# Shaping a nanobody against a DUF1902 protein

Our target is a bacterial DUF1902 domain-containing protein: MPNKVEFHIEALWDEQAHVWVATSEDVPGLATEADTQEALMEKLNMMVPELLVLNGVRIGKKTQIEVLSKRKALLPIAP

Here is the starting nanobody, numbered sequentially along its chain: EVQLVESGGGVVQPGGSLRLSCVASRISFRIEIMAWYRQTPGNQRDWLATILRNGWQIYADSVKGRFTVSRDNAKNTVYLQMNSLRPEDTALYYCRDTITGYWGQGTLVTVSS

Predicted complex (target, then binder):
């Protein structure tokens, strides 16, 4: 069975800049930022295909990305 | 449109160092997400490093520990510091504005053995 071609992207919240920062070990050269997850996905949909072509990777109709988003926050604790 | 101009290339011996610069020339344009690539004849352009607006740096495995990307937002400039150069680093080096997709014209680095 042919396997899906899936590219993994990690999105980290930058608290100081108030943006999601996306990078990927699967997509060399991918680094971008956006205010929201929706805006990030729109940028990724445009940027990832271009980067894959630049990297010599064929893409097809079953090519997809998986975005794993992580955000750390300090809990508000008062005595 | 943005014009990107690379400089700092040249001839260097193995083990040497060079610092490349990439200046965005439009007065109203601010560099945001900038990347460095290199290309040898007959091959694709290889990604080397990217620097985000907030200063995060991401490197290809092939150059980690030897190359450092940095930025000076006041000068609208990004830099690539290249140390411990090898003959395999001989290439035409490009900067790229990742948001717009514009490329500079390239600066040639030759590492002679």
């Amino acid at each position: 069975m042919p396997n899906k071609v899936e590219f993994h992207i990690e999105a980290l919240w930058d608290e100081q800049a108030h943006v999601w920062v996306a990078t990927s070990e699967d997509v060399p050269g991918l680094a971008t930022e956006a205010d929201t997850q929706e805006a990030l996905m729109e940028k990724l949909n445009m940027m990832v295909p271009e980067l894959l072509v630049l990297n010599g990777v064929r893409i097809g109709k079953k090519t997809q990305i998986e975005v794993l988003s992580k955000r750390k926050a300090l809990l508000p604790i008062a005595p | 449109e943005v014009q990107l101009v690379e400089s700092g290339g040249g001839v260097v011996q193995p083990g040497g160092s060079l610092r490349l610069s990439c200046v965005a020339s439009r007065i109203s344009f601010r560099i945001e997400i900038m990347a460095w690539y290199r290309q040898t004849p007959g091959n694709q352009r290889d990604w080397l490093a990217t620097i985000l607006r907030n200063g995060w740096q991401i490197y290809a495995d092939s150059v980690k520990g030897r190359f450092t990307v940095s930025r000076d937002n006041a000068k609208n400039t990004v830099y690539l510091q290249m140390n411990s150069l090898r003959p395999e680093d001989t290439a035409l080096y490009y900067c790229r504005d990742t948001i717009t997709g514009y490329w500079g014209q390239g600066t040639l680095v030759t590492v002679s053995s």

Every structure and binding change that follows is computed, not measured at the bench.

## The CDR2 loop

We begin with binder Leu52 to Met. The leucine rests against target Val21 and Ala31. This variant is predicted to associate less readily than the starting design. It finds no reliable pose, so we can only suspect that flexible methionine fits less snugly.

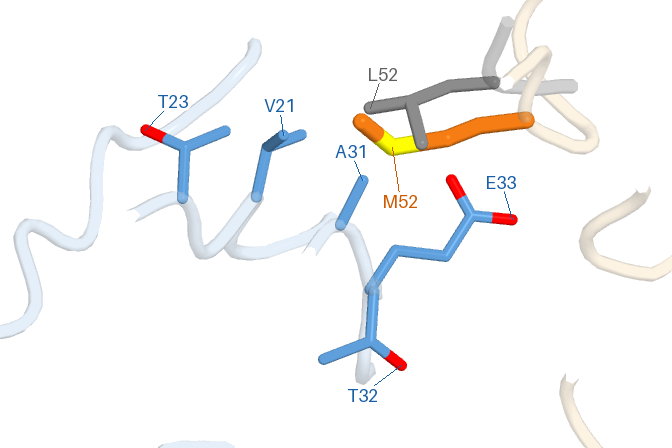
Leu52 to Met beside target Val21, Thr23, Ala31, Thr32 and Glu33, with the old side chain gray, the new one orange and target residues blue. Here and below, any dashes link polar atoms that lie close in one sampled model; only those that persist from model to model count as bonds in the text.

Back at the start, take Arg53 to Ile. The arginine leans on target Glu33 and forms a salt bridge with it. Predicted affinity stands below that of the starting design. The placement is uncertain, but a beta-branched side chain may suit this loop poorly.

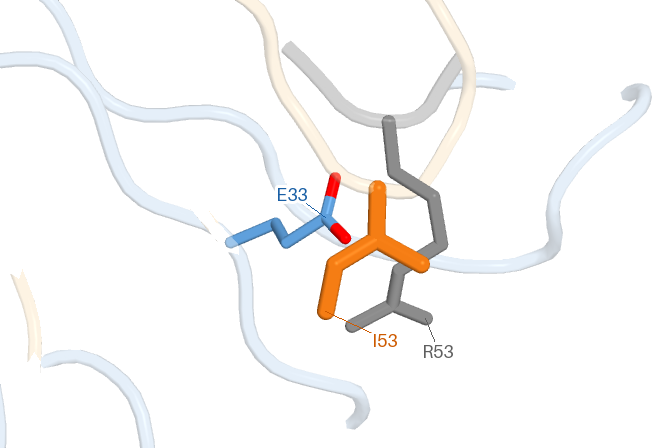
Arg53 to Ile beside target Glu33.

Now Asn54 to Ser, where the asparagine hydrogen-bonds to target Asp14. Following this replacement, the binder is expected to hold the target more tightly, and it becomes the current lead. Ser54 makes backbone and side-chain hydrogen bonds with target Glu33. Binder Leu52 also reaches target Thr32 and Glu33, and binder Tyr37 meets target Leu54. The smaller residue probably lets the loop settle closer.

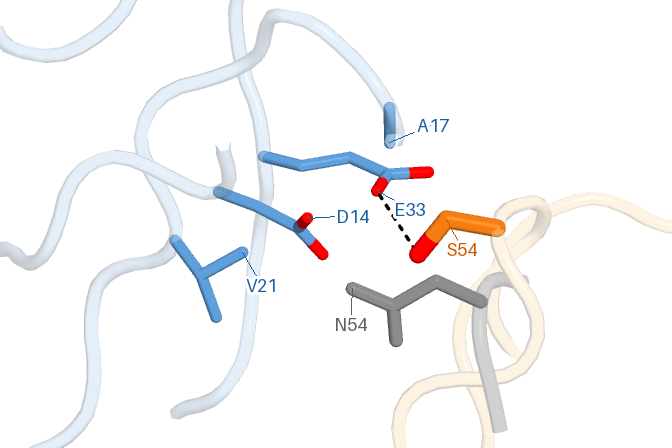
Asn54 to Ser with target Asp14, Ala17, Val21 and Glu33.

## Around the target's Val21 and Ala31

Consider Ile33 to Leu, Leu52 to Ile and Arg96 to Asn together. On the target, Ile33 touches Thr32, Leu52 covers Val21 and Ala31 through Glu33, and Arg96 pairs with Glu50 while touching Leu54. Predicted affinity is about unchanged, so the lead stays. Ile52 keeps the same partners, Leu33 shifts to target Met47, and Asn96 has no lasting contact. Gains and losses may cancel.

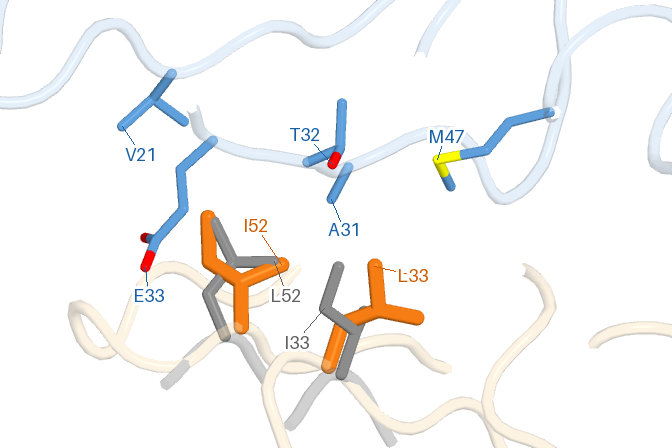
Leu52 to Ile and Ile33 to Leu with target Val21, Ala31, Thr32, Glu33 and Met47.

What about Leu52 to Ser, on that same patch? This variant is modelled to associate less readily than the current lead. Serine hydrogen-bonds to target Glu33, but the leucine's packing disappears, as does binder Arg53's backbone bond. A small polar group seems a poor substitute for nonpolar cover.

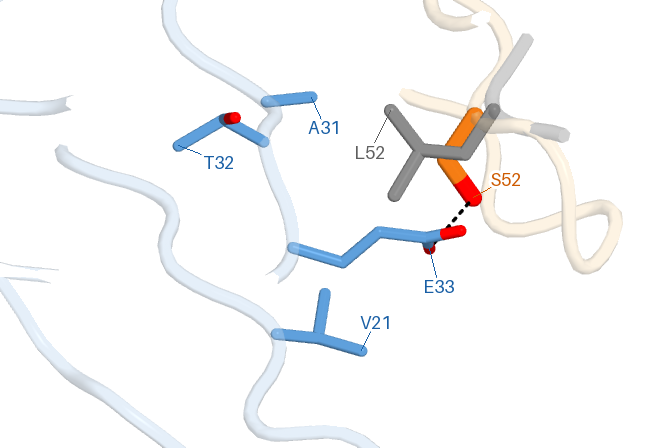
Leu52 to Ser with target Val21, Ala31, Thr32 and Glu33.

Next come Glu32 to Ala, Leu52 to Trp and Trp56 to Arg. Glu32 has no regular partner, Leu52 covers its patch, and Trp56 lies against target Asp14 and Val21. Computed affinity stands roughly level with that of the current lead, which we keep. Arg56 forms a salt bridge with Asp14, and Trp52 covers target Val21, Thr23 and Ala31, but binder residues 53 and 54 lose their hydrogen bonds to target Glu33. That may be an even trade.

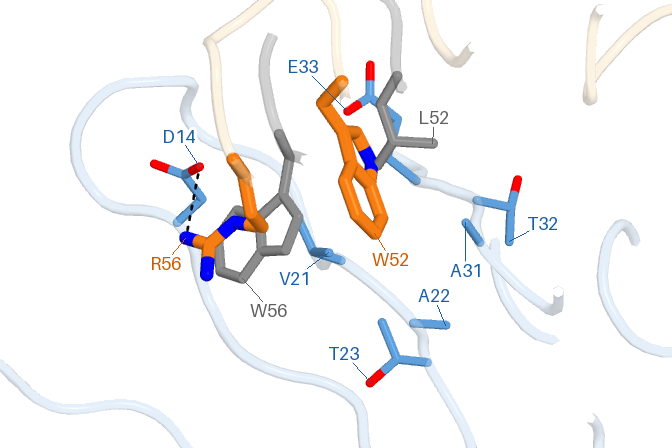
Leu52 to Trp and Trp56 to Arg near target Asp14, Val21, Thr23, Ala31 and Glu33.

Now combine Phe29 to Ile, Leu52 to Phe and Ile58 to Leu. Phe29 has no steady partner, while Ile58 touches target Thr23 and shares target Ala31 with Leu52. Following these replacements, the binder is predicted to hold less tightly. No dependable pose emerges, so contacts cannot say why.

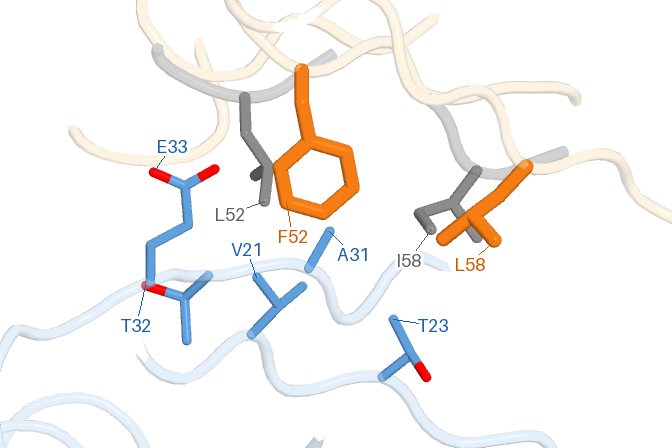
Leu52 to Phe and Ile58 to Leu near target Val21, Thr23 and Ala31.

Another variant joins Leu52 to Phe with Arg96 to Ile and Thr98 to Val. Beyond the leucine's patch, this involves Arg96's hold on target Glu50 and Leu54, and Thr98's contact with target Met47. Predicted affinity is sharply reduced. The pose is unresolved. Isoleucine cannot form a salt bridge, which may contribute, but no replacement is isolated.

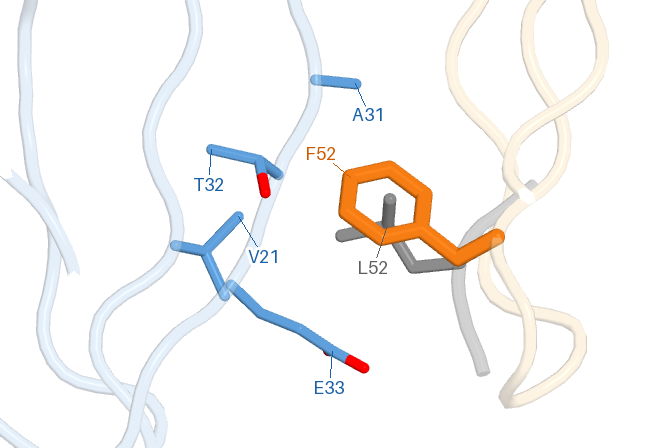
Leu52 to Phe with target Val21, Ala31, Thr32 and Glu33.

## Facing the target's acidic residues

Take Thr50 to Pro, Ser54 to Thr and Arg96 to Lys. The old residues chiefly meet target Ala31, Glu33 and Glu50, respectively. This variant is predicted to associate far less readily than the current lead. There is no trustworthy pose to inspect. Proline might disturb the binder's strand, though either companion could matter.

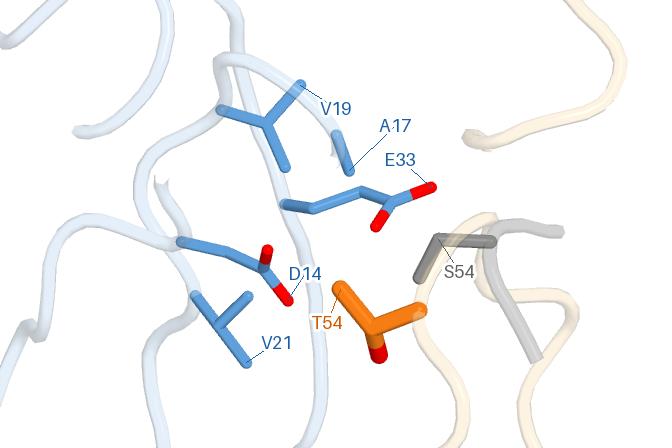
Ser54 to Thr with target Asp14, Ala17, Val19, Val21 and Glu33.

Next we have Ser28 to Asp, Arg53 to Tyr and Trp56 to Arg. Ser28 makes no lasting contact, Arg53 has a backbone hydrogen bond with target Glu33, and Trp56 rests on target Asp14 and Val21. Predicted affinity stands above that of the current lead, and all three are carried forward. Asp28 stays unengaged, Tyr53 keeps the backbone bond, and Arg56 pairs with Asp14 while still touching Val21. This time the salt bridge arrives with the Glu33 bonds intact, a plausible reason, although the credit belongs to the set.

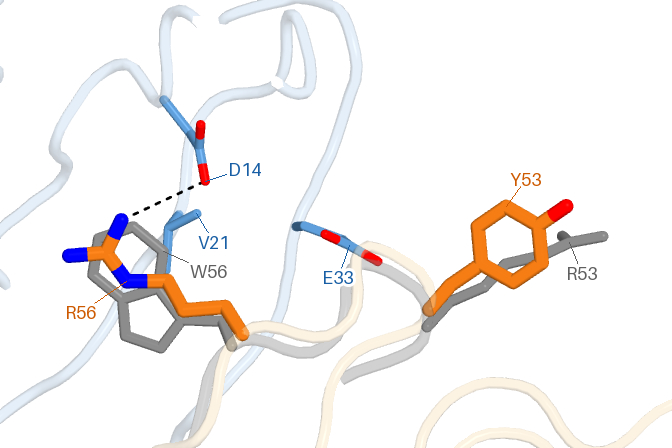
Trp56 to Arg and Arg53 to Tyr with target Asp14, Val21 and Glu33.

From there, try Ser54 to Leu and Arg56 to Glu, at the positions bonded to target Glu33 and Asp14. Following this pair, the binder is expected to hold far less tightly. No clear pose results, but leucine lacks serine's hydroxyl, and glutamate would probably repel Asp14.

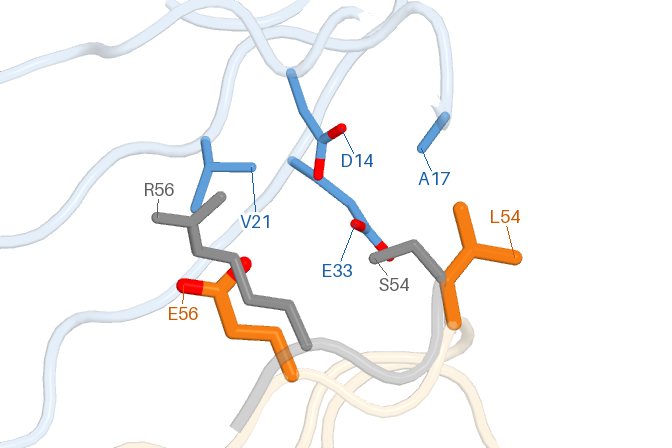
Ser54 to Leu and Arg56 to Glu with target Asp14, Ala17, Val21 and Glu33.

## The CDR2 flanks and CDR3

Here is Ile58 to Leu alone, where isoleucine sits against target Thr23 and Ala31. Computed affinity is reduced. Leucine touches the same residues, so the contacts leave this unexplained; perhaps the branching matters.

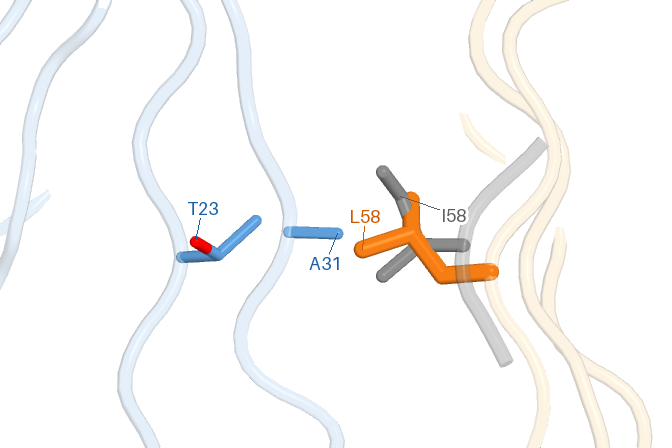
Ile58 to Leu with target Thr23 and Ala31.

Now Arg96 to Gly, at the salt bridge with target Glu50. This variant is modelled to associate far less readily than the current lead. The bridge vanishes, and binder Leu52 leaves target Val21, although new contacts form with target Lys43 and Met47. Remember that the Asn96 variant lost this bridge and held level. Its companions may have compensated, or glycine may additionally loosen the base of CDR3.

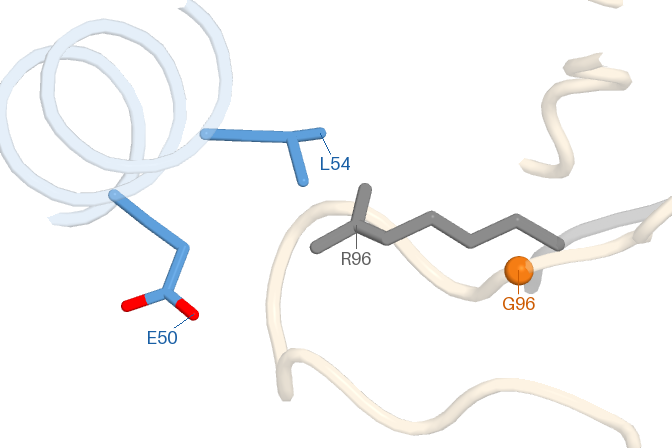
Arg96 to Gly with target Glu50 and Leu54.

We return to Leu52 to Phe with Ile58 to Leu. Together the old residues cover target Val21, Thr23 and Ala31 through Glu33. Predicted affinity stands below that of the current lead. Phe52 no longer reaches Glu33, Leu58 loses Ala31, and binder residues 53 and 54 lose their Glu33 hydrogen bonds. As in the Trp52 variant, a ring may push the loop away, though Leu58 was already unfavorable alone.

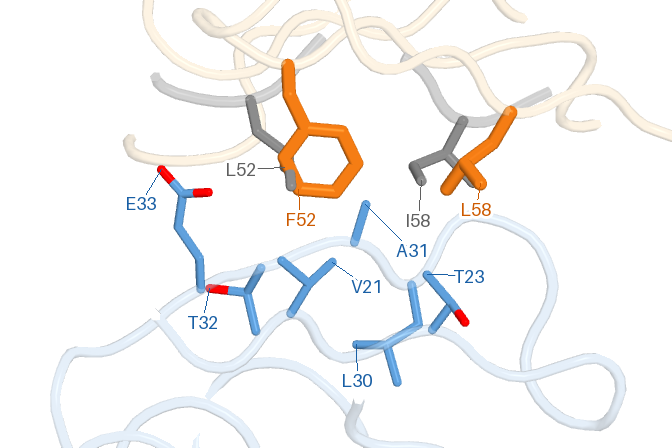
Leu52 to Phe and Ile58 to Leu with target Val21, Thr23 and Leu30 through Glu33.

And Leu52 to Arg, over target Val21 and Ala31 and beside Glu33? Following this replacement, the binder is predicted to hold far less tightly. It adopts no convincing pose. Despite the nearby acid, a long charged side chain probably fits badly on this largely nonpolar patch.

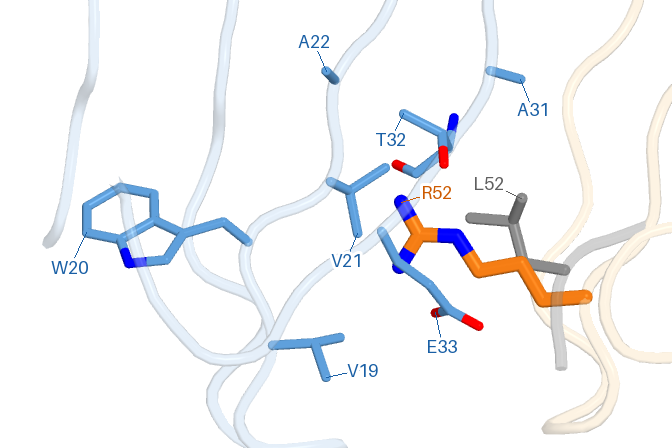
Leu52 to Arg, laid onto the earlier design's pose, with target Val19 through Ala22 and Ala31 through Glu33.

In CDR3, take Thr98 to Met and Ile99 to Asp. Neither old residue consistently touches the target in the current lead. Predicted affinity is greatly improved, and both are carried forward. Met98 only grazes target Gly29 and Leu51, Asp99 has no steady partner, and binder Tyr53 now leans on target Glu33. These contacts hardly explain so large a gain; the pair may favor a better loop shape.

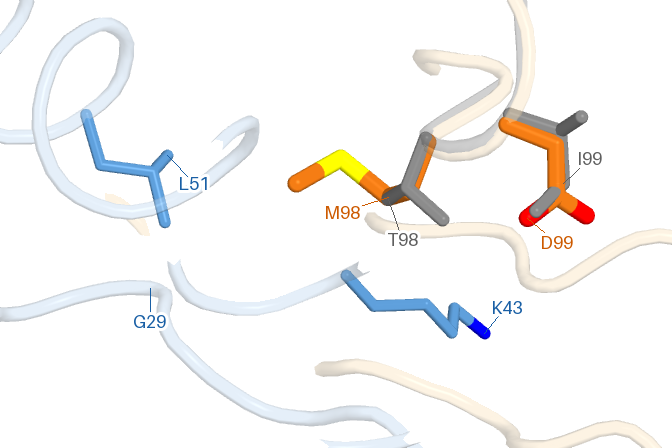
Thr98 to Met and Ile99 to Asp with target Gly29, Lys43 and Leu51.

Now Arg56 to Lys, where arginine pairs with target Asp14 and touches Val21. This variant is predicted to associate far less readily than the current lead. Lysine keeps Val21 but loses the salt bridge, and binder Tyr53 loses its packing against target Glu33. Arginine's reach and forked tip seem to matter beyond its charge.

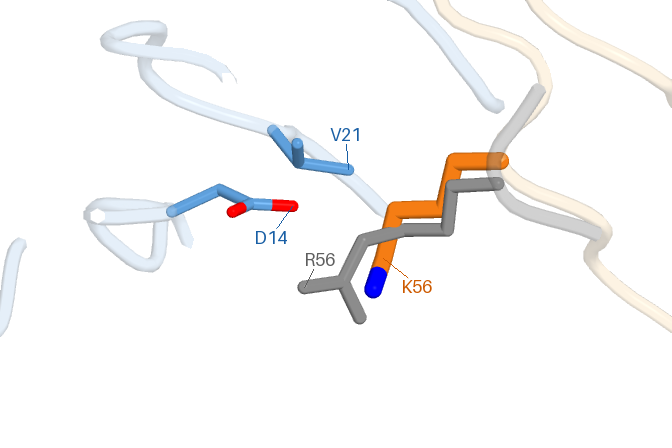
Arg56 to Lys with target Asp14 and Val21.

## The whole interface

The best design carries Ser28 to Asp, Arg53 to Tyr, Asn54 to Ser, Trp56 to Arg, Thr98 to Met and Ile99 to Asp. Its interface is confidently modelled, and it is predicted to bind far better than the start.

Its sequence is: EVQLVESGGGVVQPGGSLRLSCVASRIDFRIEIMAWYRQTPGNQRDWLATILYSGRQIYADSVKGRFTVSRDNAKNTVYLQMNSLRPEDTALYYCRDMDTGYWGQGTLVTVSS

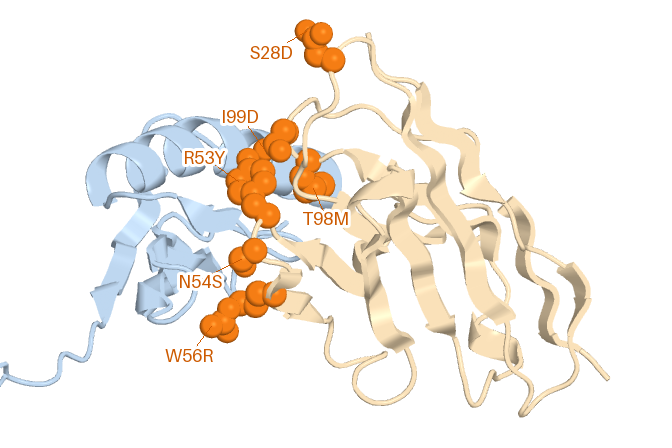
The final complex, with the target pale blue, the binder pale orange and side chains that differ from the start as orange spheres.

So what does this target want? The predictions favor a CDR2 that lies close against it. That means a medium-sized aliphatic residue such as leucine at binder position 52, over target Val21 and Ala31, and isoleucine at 58, over target Thr23 and Ala31. It also means a small serine at 54, hydrogen-bonding to target Glu33 alongside binder Tyr53.

They favor arginines at binder positions 56 and 96, facing target Asp14 and Glu50, and Met98 with Asp99 as a pair in CDR3. Framework aromatics complete the modelled surface, though they were never varied: binder Trp47 on target Pro28 and Gly29, and binder Tyr37 and Trp103 on target Leu54.

They disfavor serine, methionine or arginine at binder position 52, isoleucine at 53, lysine at 56, leucine at 58 and glycine at 96. Aromatic rings at 52, seen only in combinations, deserve caution too, because they may cost the loop its hydrogen bonds to target Glu33.